User: Which surface of the target, a SpoVT-AbrB domain-containing protein from Planctomycetota, does this 86-residue minibinder cover?

Target: MRYIEMTGHALMSIVEPGEVPPEQIQRAGLTEGCLVRVNEQGDIEVRRHDRWELIGGLVGGFGPRAERASGRTWA

Starting binder: SLAEAMKTAEQVLDYVDDALDRLENQPDPDEDIENFKKLLNKEAAEVKELMEAEDVKNLTAMLKILKLSAILALIHIQDREIAAAQ

Predicted complex (target, then binder):
């Protein structure tokens, strides 16, 4: 499955209400610039030491949002 | 628009079907797993009713609620799997 990587700061610039549970914002350190990725289903994952962990999900027309925030295309 | 809302609804319902399948396949299901199954089925039924009514405003709002519920269920499964691996 293809994905786009970005910082937690970049992600926060495009997320809409309800797309990331509030508890996950602090737990994941999204405002501190952790590494995240979004896949083609809109799953938002944060990089831990040894795994990617799900923290939220984009809904609706998120493809352009993810590309704009990261400056990347789907890989 | 109605067309965009219906497309989003199909995508969210497919996502929810996958989440429900994962919930059904959880070993040693607890009360939280059963509660997530009930919640997703109830909210998916509400979305389907709103689709039939062509109620775009309420459908759009309910799709956000349903997607969030599915995400919370999947995070719970993930937490269970991480704990079991330790």
């Amino acid at each position: 499955m293809r994905y786009i990587e970005m910082t937690g700061h970049a992600l926060m610039s495009i997320v809409e209400p309800g797309e990331v549970p509030p508890e996950q914002i602090q737990r994941a350190g999204l405002t501190e610039g952790c590494l995240v990725r979004v896949n083609e289903q809109g799953d938002i994952e944060v990089r831990r030491h040894d795994r990617w962990e799900l923290i939220g999900g984009l809904v609706g027309g998120f493809g352009p949002r993810a590309e704009r925030a990261s400056g990347r295309t789907w890989a | 628009s109605l067309a965009e809302a219906m497309k989003t609804a199909e995508q969210v319902l497919d996502y929810v079907d996958d989440a429900l399948d994962r919930l059904e396949n959880q070993p040693d299901p607890d009360e939280d797993i059963e509660n997530f199954k009930k919640l997703l089925n109830k909210e998916a039924a509400e979305v389907k009713e709103l689709m039939e009514a062509e109620d775009v405003k309420n459908l759009t709002a309910m799709l956000k609620i349903l997607k969030l519920s599915a995400i919370l269920a999947l995070i719970h499964i993930q937490d269970r799997e991480i704990a079991a691996a330790q």

Advisor: The binder's third helix lies along the target's strand and loop from Arg51 to Val59, also reaching Gly18, Pro21, Gln24 and Arg27. Its first helix meets target Asp43. All structures and binding effects here are computed, not measured.

User: Binder Lys67 touches target Val59 and the Leu58 backbone, Leu68 touches Gly18 and Pro21, and Leu72 touches Pro21. Do Lys67 to Trp, Leu68 to Ala and Leu72 to Ser make a better binder?

Advisor: Yes, it is predicted to be better, and becomes the best design so far. Trp67 covers target Gly57 through Val59 and hydrogen-bonds to the Gly57 backbone, while Ala68 and Ser72 largely withdraw. Binder Gln11 gains target Val59 and Gly60. The broad indole may suit this loop, though no mutation is isolated.

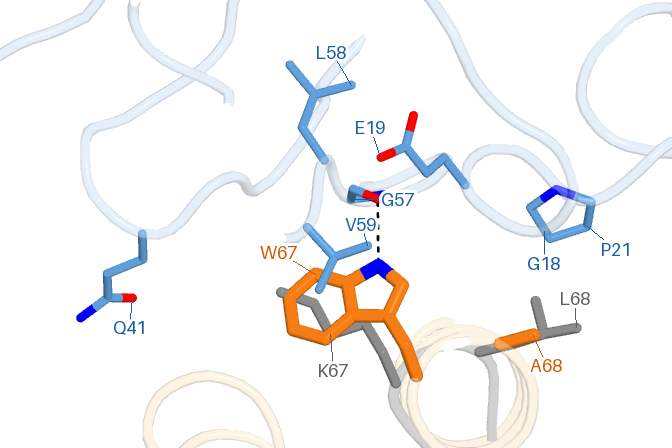
Lys67 to Trp and Leu68 to Ala, old side chains gray and new orange, with target residues including Gly18 and Val59 blue. Here and below, any dashes link polar atoms that lie close in one sampled model; the text counts only contacts that most of the models share.

User: Binder Gln11 hydrogen-bonds to the target's Leu58 and Gly60 backbone, Ala68 grazes Gly18, and Ile71 rests on Pro21, Gly56 and Gly57. Would you keep or drop Gln11 to Met, Ala68 to Lys and Ile71 to Ser?

Advisor: Drop them; predicted binding suffers badly. No reliable placement emerges. Methionine cannot replace glutamine's hydrogen bonds, and serine probably leaves the glycines uncovered.

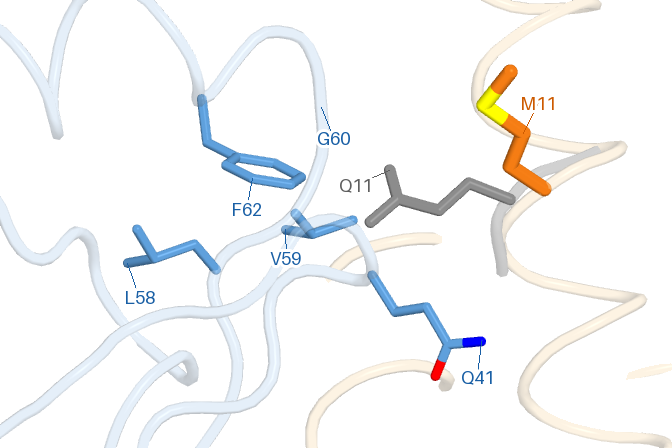
Gln11 to Met, overlaid on the earlier pose, near target Leu58 and Gly60.

User: What happens with Ile71 to Val, Leu74 to Met and Ile82 to Lys? Ile71 covers those glycines, Leu74 touches target Leu54, and Ile82 grazes target Arg51 and Glu53.

Advisor: Modelled binding gets much weaker. Val71 loses target Gly57, and Met74 hardly reaches Leu54. Lys82 pairs with target Glu53 but approaches positive Arg27, so thinner packing and repulsion may both contribute.

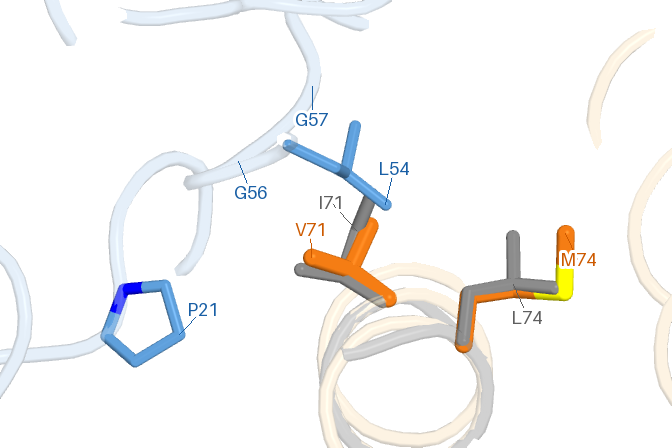
Ile71 to Val and Leu74 to Met beside target Leu54, Gly56 and Gly57.

User: Binder Ile75 nestles against target Pro21, Gln24, Leu54 and Ile55, while Ala68 skims Gly18 and Ile82 skims Arg51 and Glu53. Would Ala68 to Thr, Ile75 to Val and Ile82 to Ala hurt the grip?

Advisor: Yes, they are expected to weaken it greatly. The binder's position becomes uncertain, so lost packing from shortening both isoleucines is only a guess.

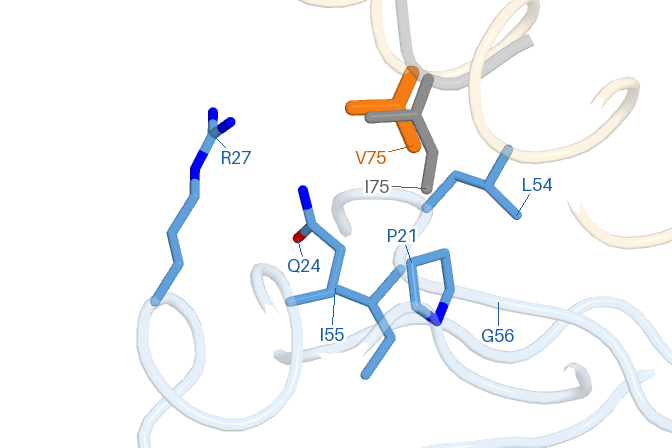
Ile75 to Val among target Pro21, Gln24, Leu54 and Ile55.

User: Would Gln11 to Asn alone raise or lower binding? The glutamine holds the target loop from Leu58 to Gly60.

Advisor: Lower it sharply, the predictions say. Asn11 makes no lasting contact. The same amide, one carbon shorter, apparently cannot reach the loop.

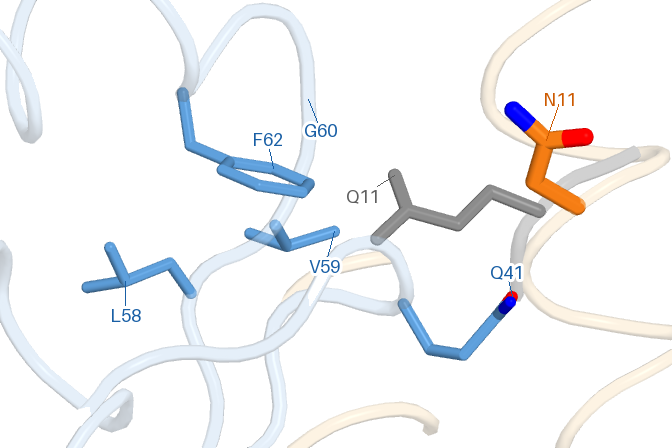
Gln11 to Asn beside target Leu58, Val59 and Gly60.

User: Binder Tyr15 hydrogen-bonds to target Asp43, Gln11 holds that loop, and Ile71 covers the glycines. Do Gln11 to Arg, Tyr15 to Lys and Ile71 to Tyr push affinity up or down?

Advisor: Up, as computed, and all three carry forward. Arg11 hydrogen-bonds to the target backbone at Gln41, Leu58 and Val59, and lies against Phe62. Lys15 forms a salt bridge with target Asp43. Tyr71 hydrogen-bonds to that aspartate too, while covering the glycines and Leu54, which binder Leu74 releases. Richer polar pairing plausibly helps, but the credit cannot be divided.

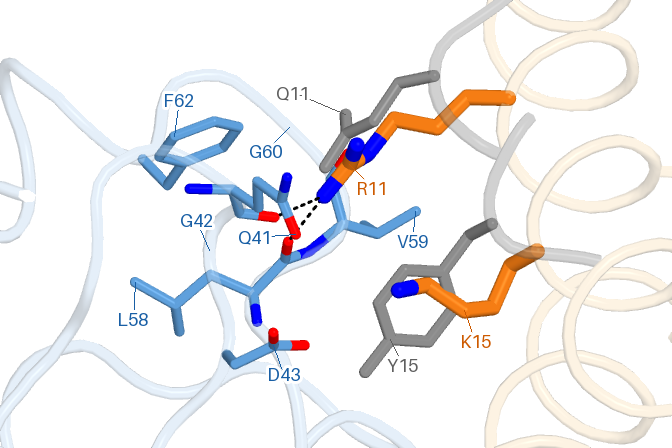
Gln11 to Arg and Tyr15 to Lys near target Gln41, Asp43 and Val59.

User: Does Arg11 to Tyr with Ile75 to Glu and Ile82 to Lys beat the best design so far? Arg11 holds the target backbone, Ile75 touches target Gln24, Leu54 and Ile55, and Ile82 now leans on Arg51 and Glu53.

Advisor: No, it is predicted to be a far poorer binder, with no dependable pose. Putting a charge against nonpolar side chains and removing arginine's hydrogen bonds could both be costly.

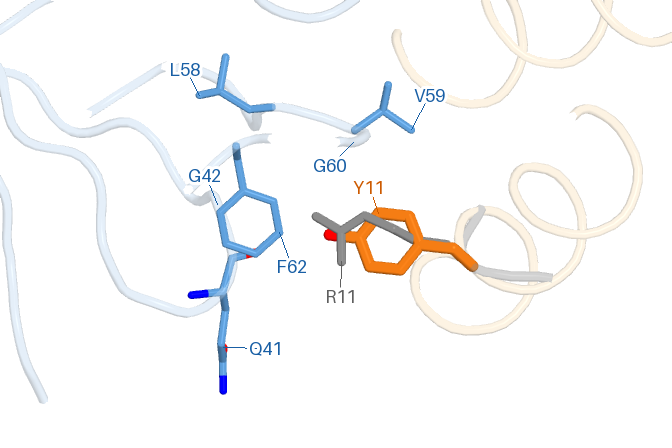
Arg11 to Tyr, overlaid on the earlier pose, near target Gln41 and Val59.

User: Binder Lys64 touches target Pro17, Ala68 touches Gly18, and Ile75 sits by Leu54 and Ile55. Keep or drop Lys64 to Gln, Ala68 to Arg and Ile75 to Phe?

Advisor: Drop them; computed binding suffers heavily. Gln64 loses contact, although Arg68 pairs with target Glu23 and Phe75 adds Pro21 and Gly56. Binder Trp67 and Ile82 lose target Glu19 and Glu53 respectively, suggesting that the added bulk unsettles the helix.

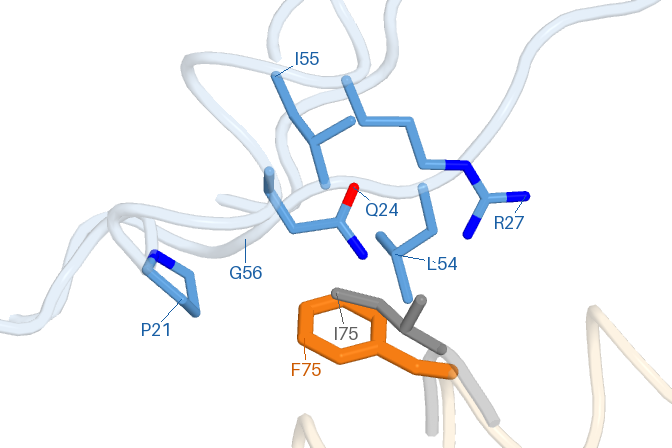
Ile75 to Phe among target Pro21, Gln24, Leu54 and Ile55.

User: What happens if we go with Lys64 to Pro, where the lysine touches target Pro17?

Advisor: Predicted binding improves, making this the best design so far. Pro64 touches the same residue, so contacts do not explain the gain. Proline's rigid ring might steady the local backbone.

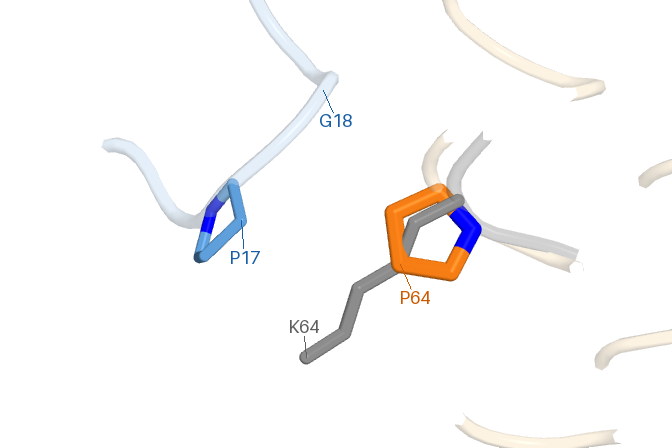
Lys64 to Pro beside target Pro17 and Gly18.

User: Binder Val12 only brushes target Val59. Would Val12 to Tyr hurt the grip?

Advisor: Yes, it weakens modelled binding. Tyr12 settles against Val59, but neighbouring Arg11 loses its hydrogen bonds to the target backbone. The ring probably crowds the arginine out of place.

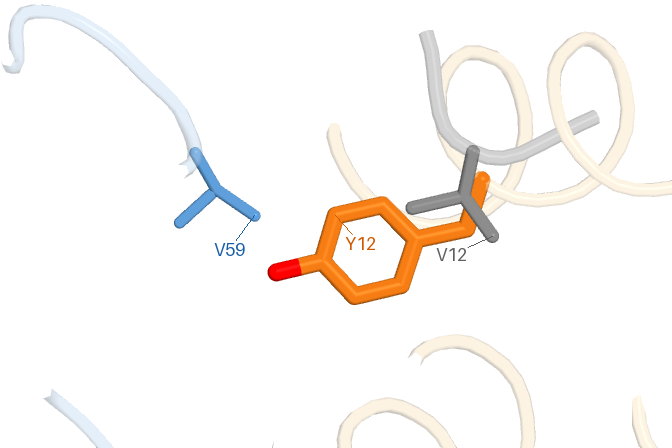
Val12 to Tyr beside target Val59.

User: Would Ile75 to Pro raise or lower binding, given the isoleucine's contacts with target Gln24, Leu54 and Ile55?

Advisor: A steep drop is expected. Pro75 scarcely reaches Gln24 and Leu54, and binder Gln78 and Ile82 lose some packing along the strand. Proline lacks a backbone NH and likely distorts the helix this far in.

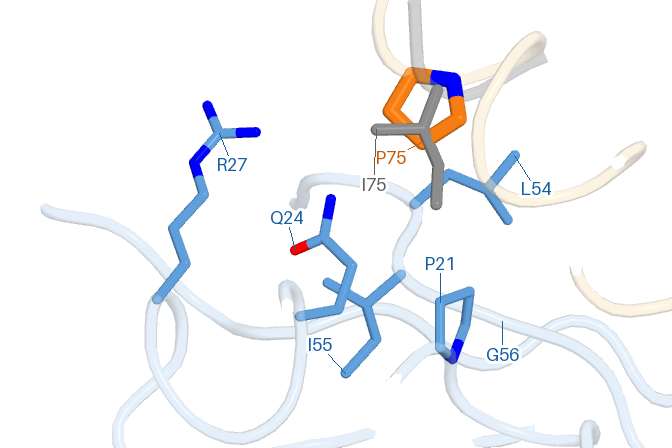
Ile75 to Pro facing target Gln24, Leu54 and Ile55.

User: Binder Lys15 pairs with target Asp43, Ile82 leans on Arg51 and Glu53, and Gln86 grazes Arg51. Do Lys15 to Ala, Ile82 to Val and Gln86 to Ala send affinity up or down?

Advisor: Far down, by prediction. Neither alanine holds a contact, and Val82 merely brushes target Arg51. Losing the salt bridge and strand packing together is the likely cause.

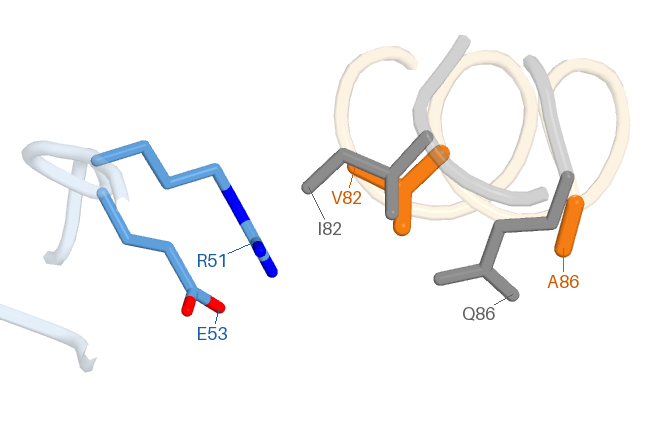
Ile82 to Val and Gln86 to Ala near target Arg51 and Glu53.

User: Binder Arg11 holds the target's loop backbone, Val12 grazes target Val59, and Ser72 grazes Pro21 and Glu23. Is the variant with Arg11 to Tyr, Val12 to Ala and Ser72 to Asn better?

Advisor: No, it is modelled as a poorer binder. Tyr11 lies on target Val59 and Gly60, Ala12 loses touch, and Asn72 meets Pro21 and hydrogen-bonds to Glu23. That seemingly fails to repay arginine's lost hydrogen bonds.

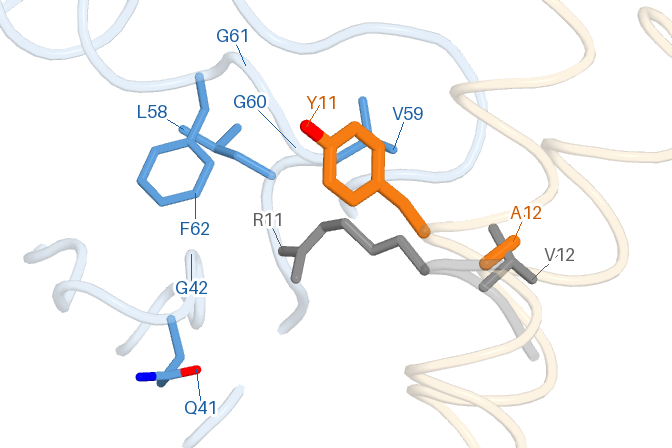
Arg11 to Tyr and Val12 to Ala near target Val59 and Gly60.

User: Would you keep Trp67 to Lys, Ser72 to Asp and Ile82 to Arg? Trp67 covers target Glu19 and Gly57 through Val59, Ser72 skims Pro21 and Glu23, and Ile82 meets Arg51 and Glu53.

Advisor: Drop them; predicted binding suffers greatly. Lys67 retains only target Leu58 and Val59, Asp72 grazes Pro21, and binder Arg11 loses its backbone bonds. Arg82 pairs with target Glu53 but nears Arg27 and Arg51, probably adding repulsion to a looser hold on the loop.

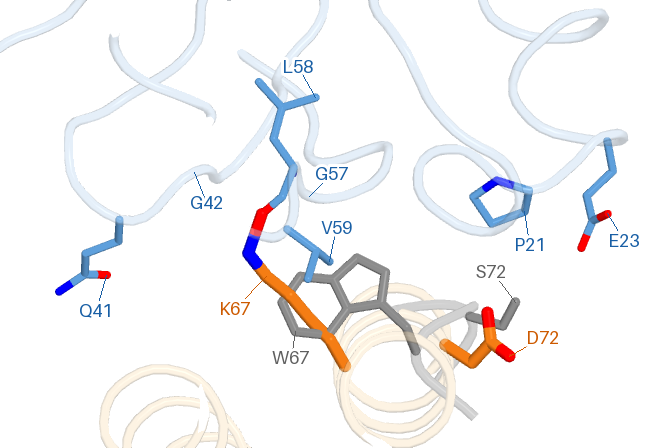
Trp67 to Lys and Ser72 to Asp near target Pro21, Leu58 and Val59.

User: Binder Lys15 and Tyr71 both engage target Asp43, and Trp67 covers the Val59 loop. What happens with Lys15 to His, Trp67 to Arg and Tyr71 to Asn?

Advisor: Computed binding gets far weaker, and no trustworthy arrangement appears. Removing both large rings presumably uncovers the glycine-rich surface, while mostly neutral histidine is a poorer partner for aspartate.

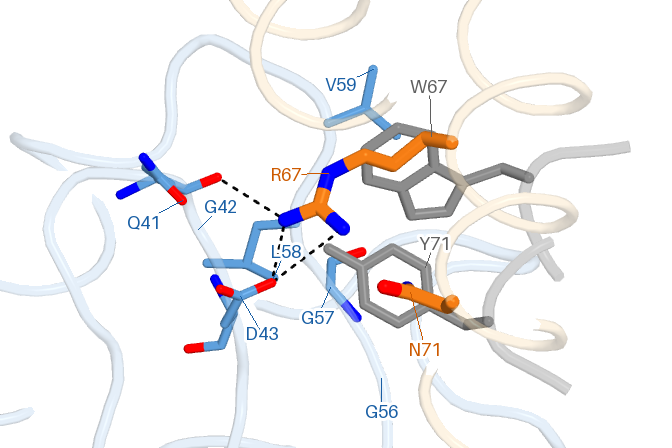
Trp67 to Arg and Tyr71 to Asn near target Asp43, Gly56 and Gly57.

User: Would Arg11 to Trp, Ser72 to Tyr and Ile75 to Leu hurt the grip? Arg11 bonds to the target backbone, Ser72 skims target Pro21 and Glu23, and Ile75 meets Gln24, Leu54 and Ile55.

Advisor: Yes, a severe weakening is predicted. Trp11 rests on target Val59, Gly60 and Phe62 without hydrogen bonds, Tyr72 bonds to Glu23, and Leu75 adds Pro21. Binder Ile82 loses its packing, so the new contacts may displace more valuable ones.

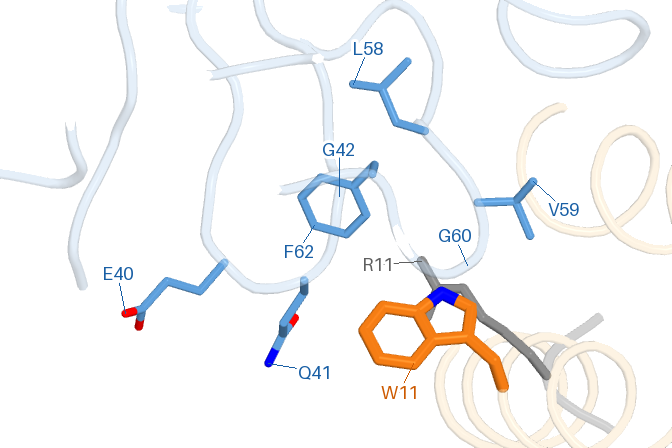
Arg11 to Trp beside target Val59, Gly60 and Phe62.

User: Which design is best overall, and what does this target want?

Advisor: The best, predicted to bind far better than the start, is: SLAEAMKTAERVLDKVDDALDRLENQPDPDEDIENFKKLLNKEAAEVKELMEAEDVKNLTAMLPILWASAYSALIHIQDREIAAAQ

It carries Gln11 to Arg, Tyr15 to Lys, Lys64 to Pro, Lys67 to Trp, Leu68 to Ala, Ile71 to Tyr and Leu72 to Ser, and its interface is modelled with confidence.

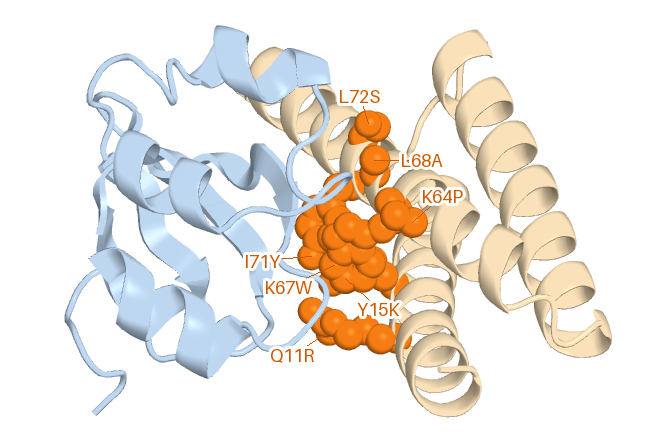
The final complex, target pale blue and binder pale orange, with side chains changed from the start as orange spheres.

On the binder's first helix, the predictions favor a long hydrogen-bond donor at 11 for the target's loop backbone, and a positive charge at 15 for target Asp43. On the third, they favor proline at 64, aromatics at 67 and 71 over the glycine-rich stretch, small residues at 68 and 72, and isoleucines at 75 and 82 along the strand. Binder Gln78 and Asp79, never varied, hold target Leu54 and Arg27 respectively.

They disfavor shortening position 11, crowding it from 12, proline at 75, and positive charge at 82 near the target's arginines. Only positions 11, 12, 64 and 75 have single-mutation evidence, so the other preferences are more tentative.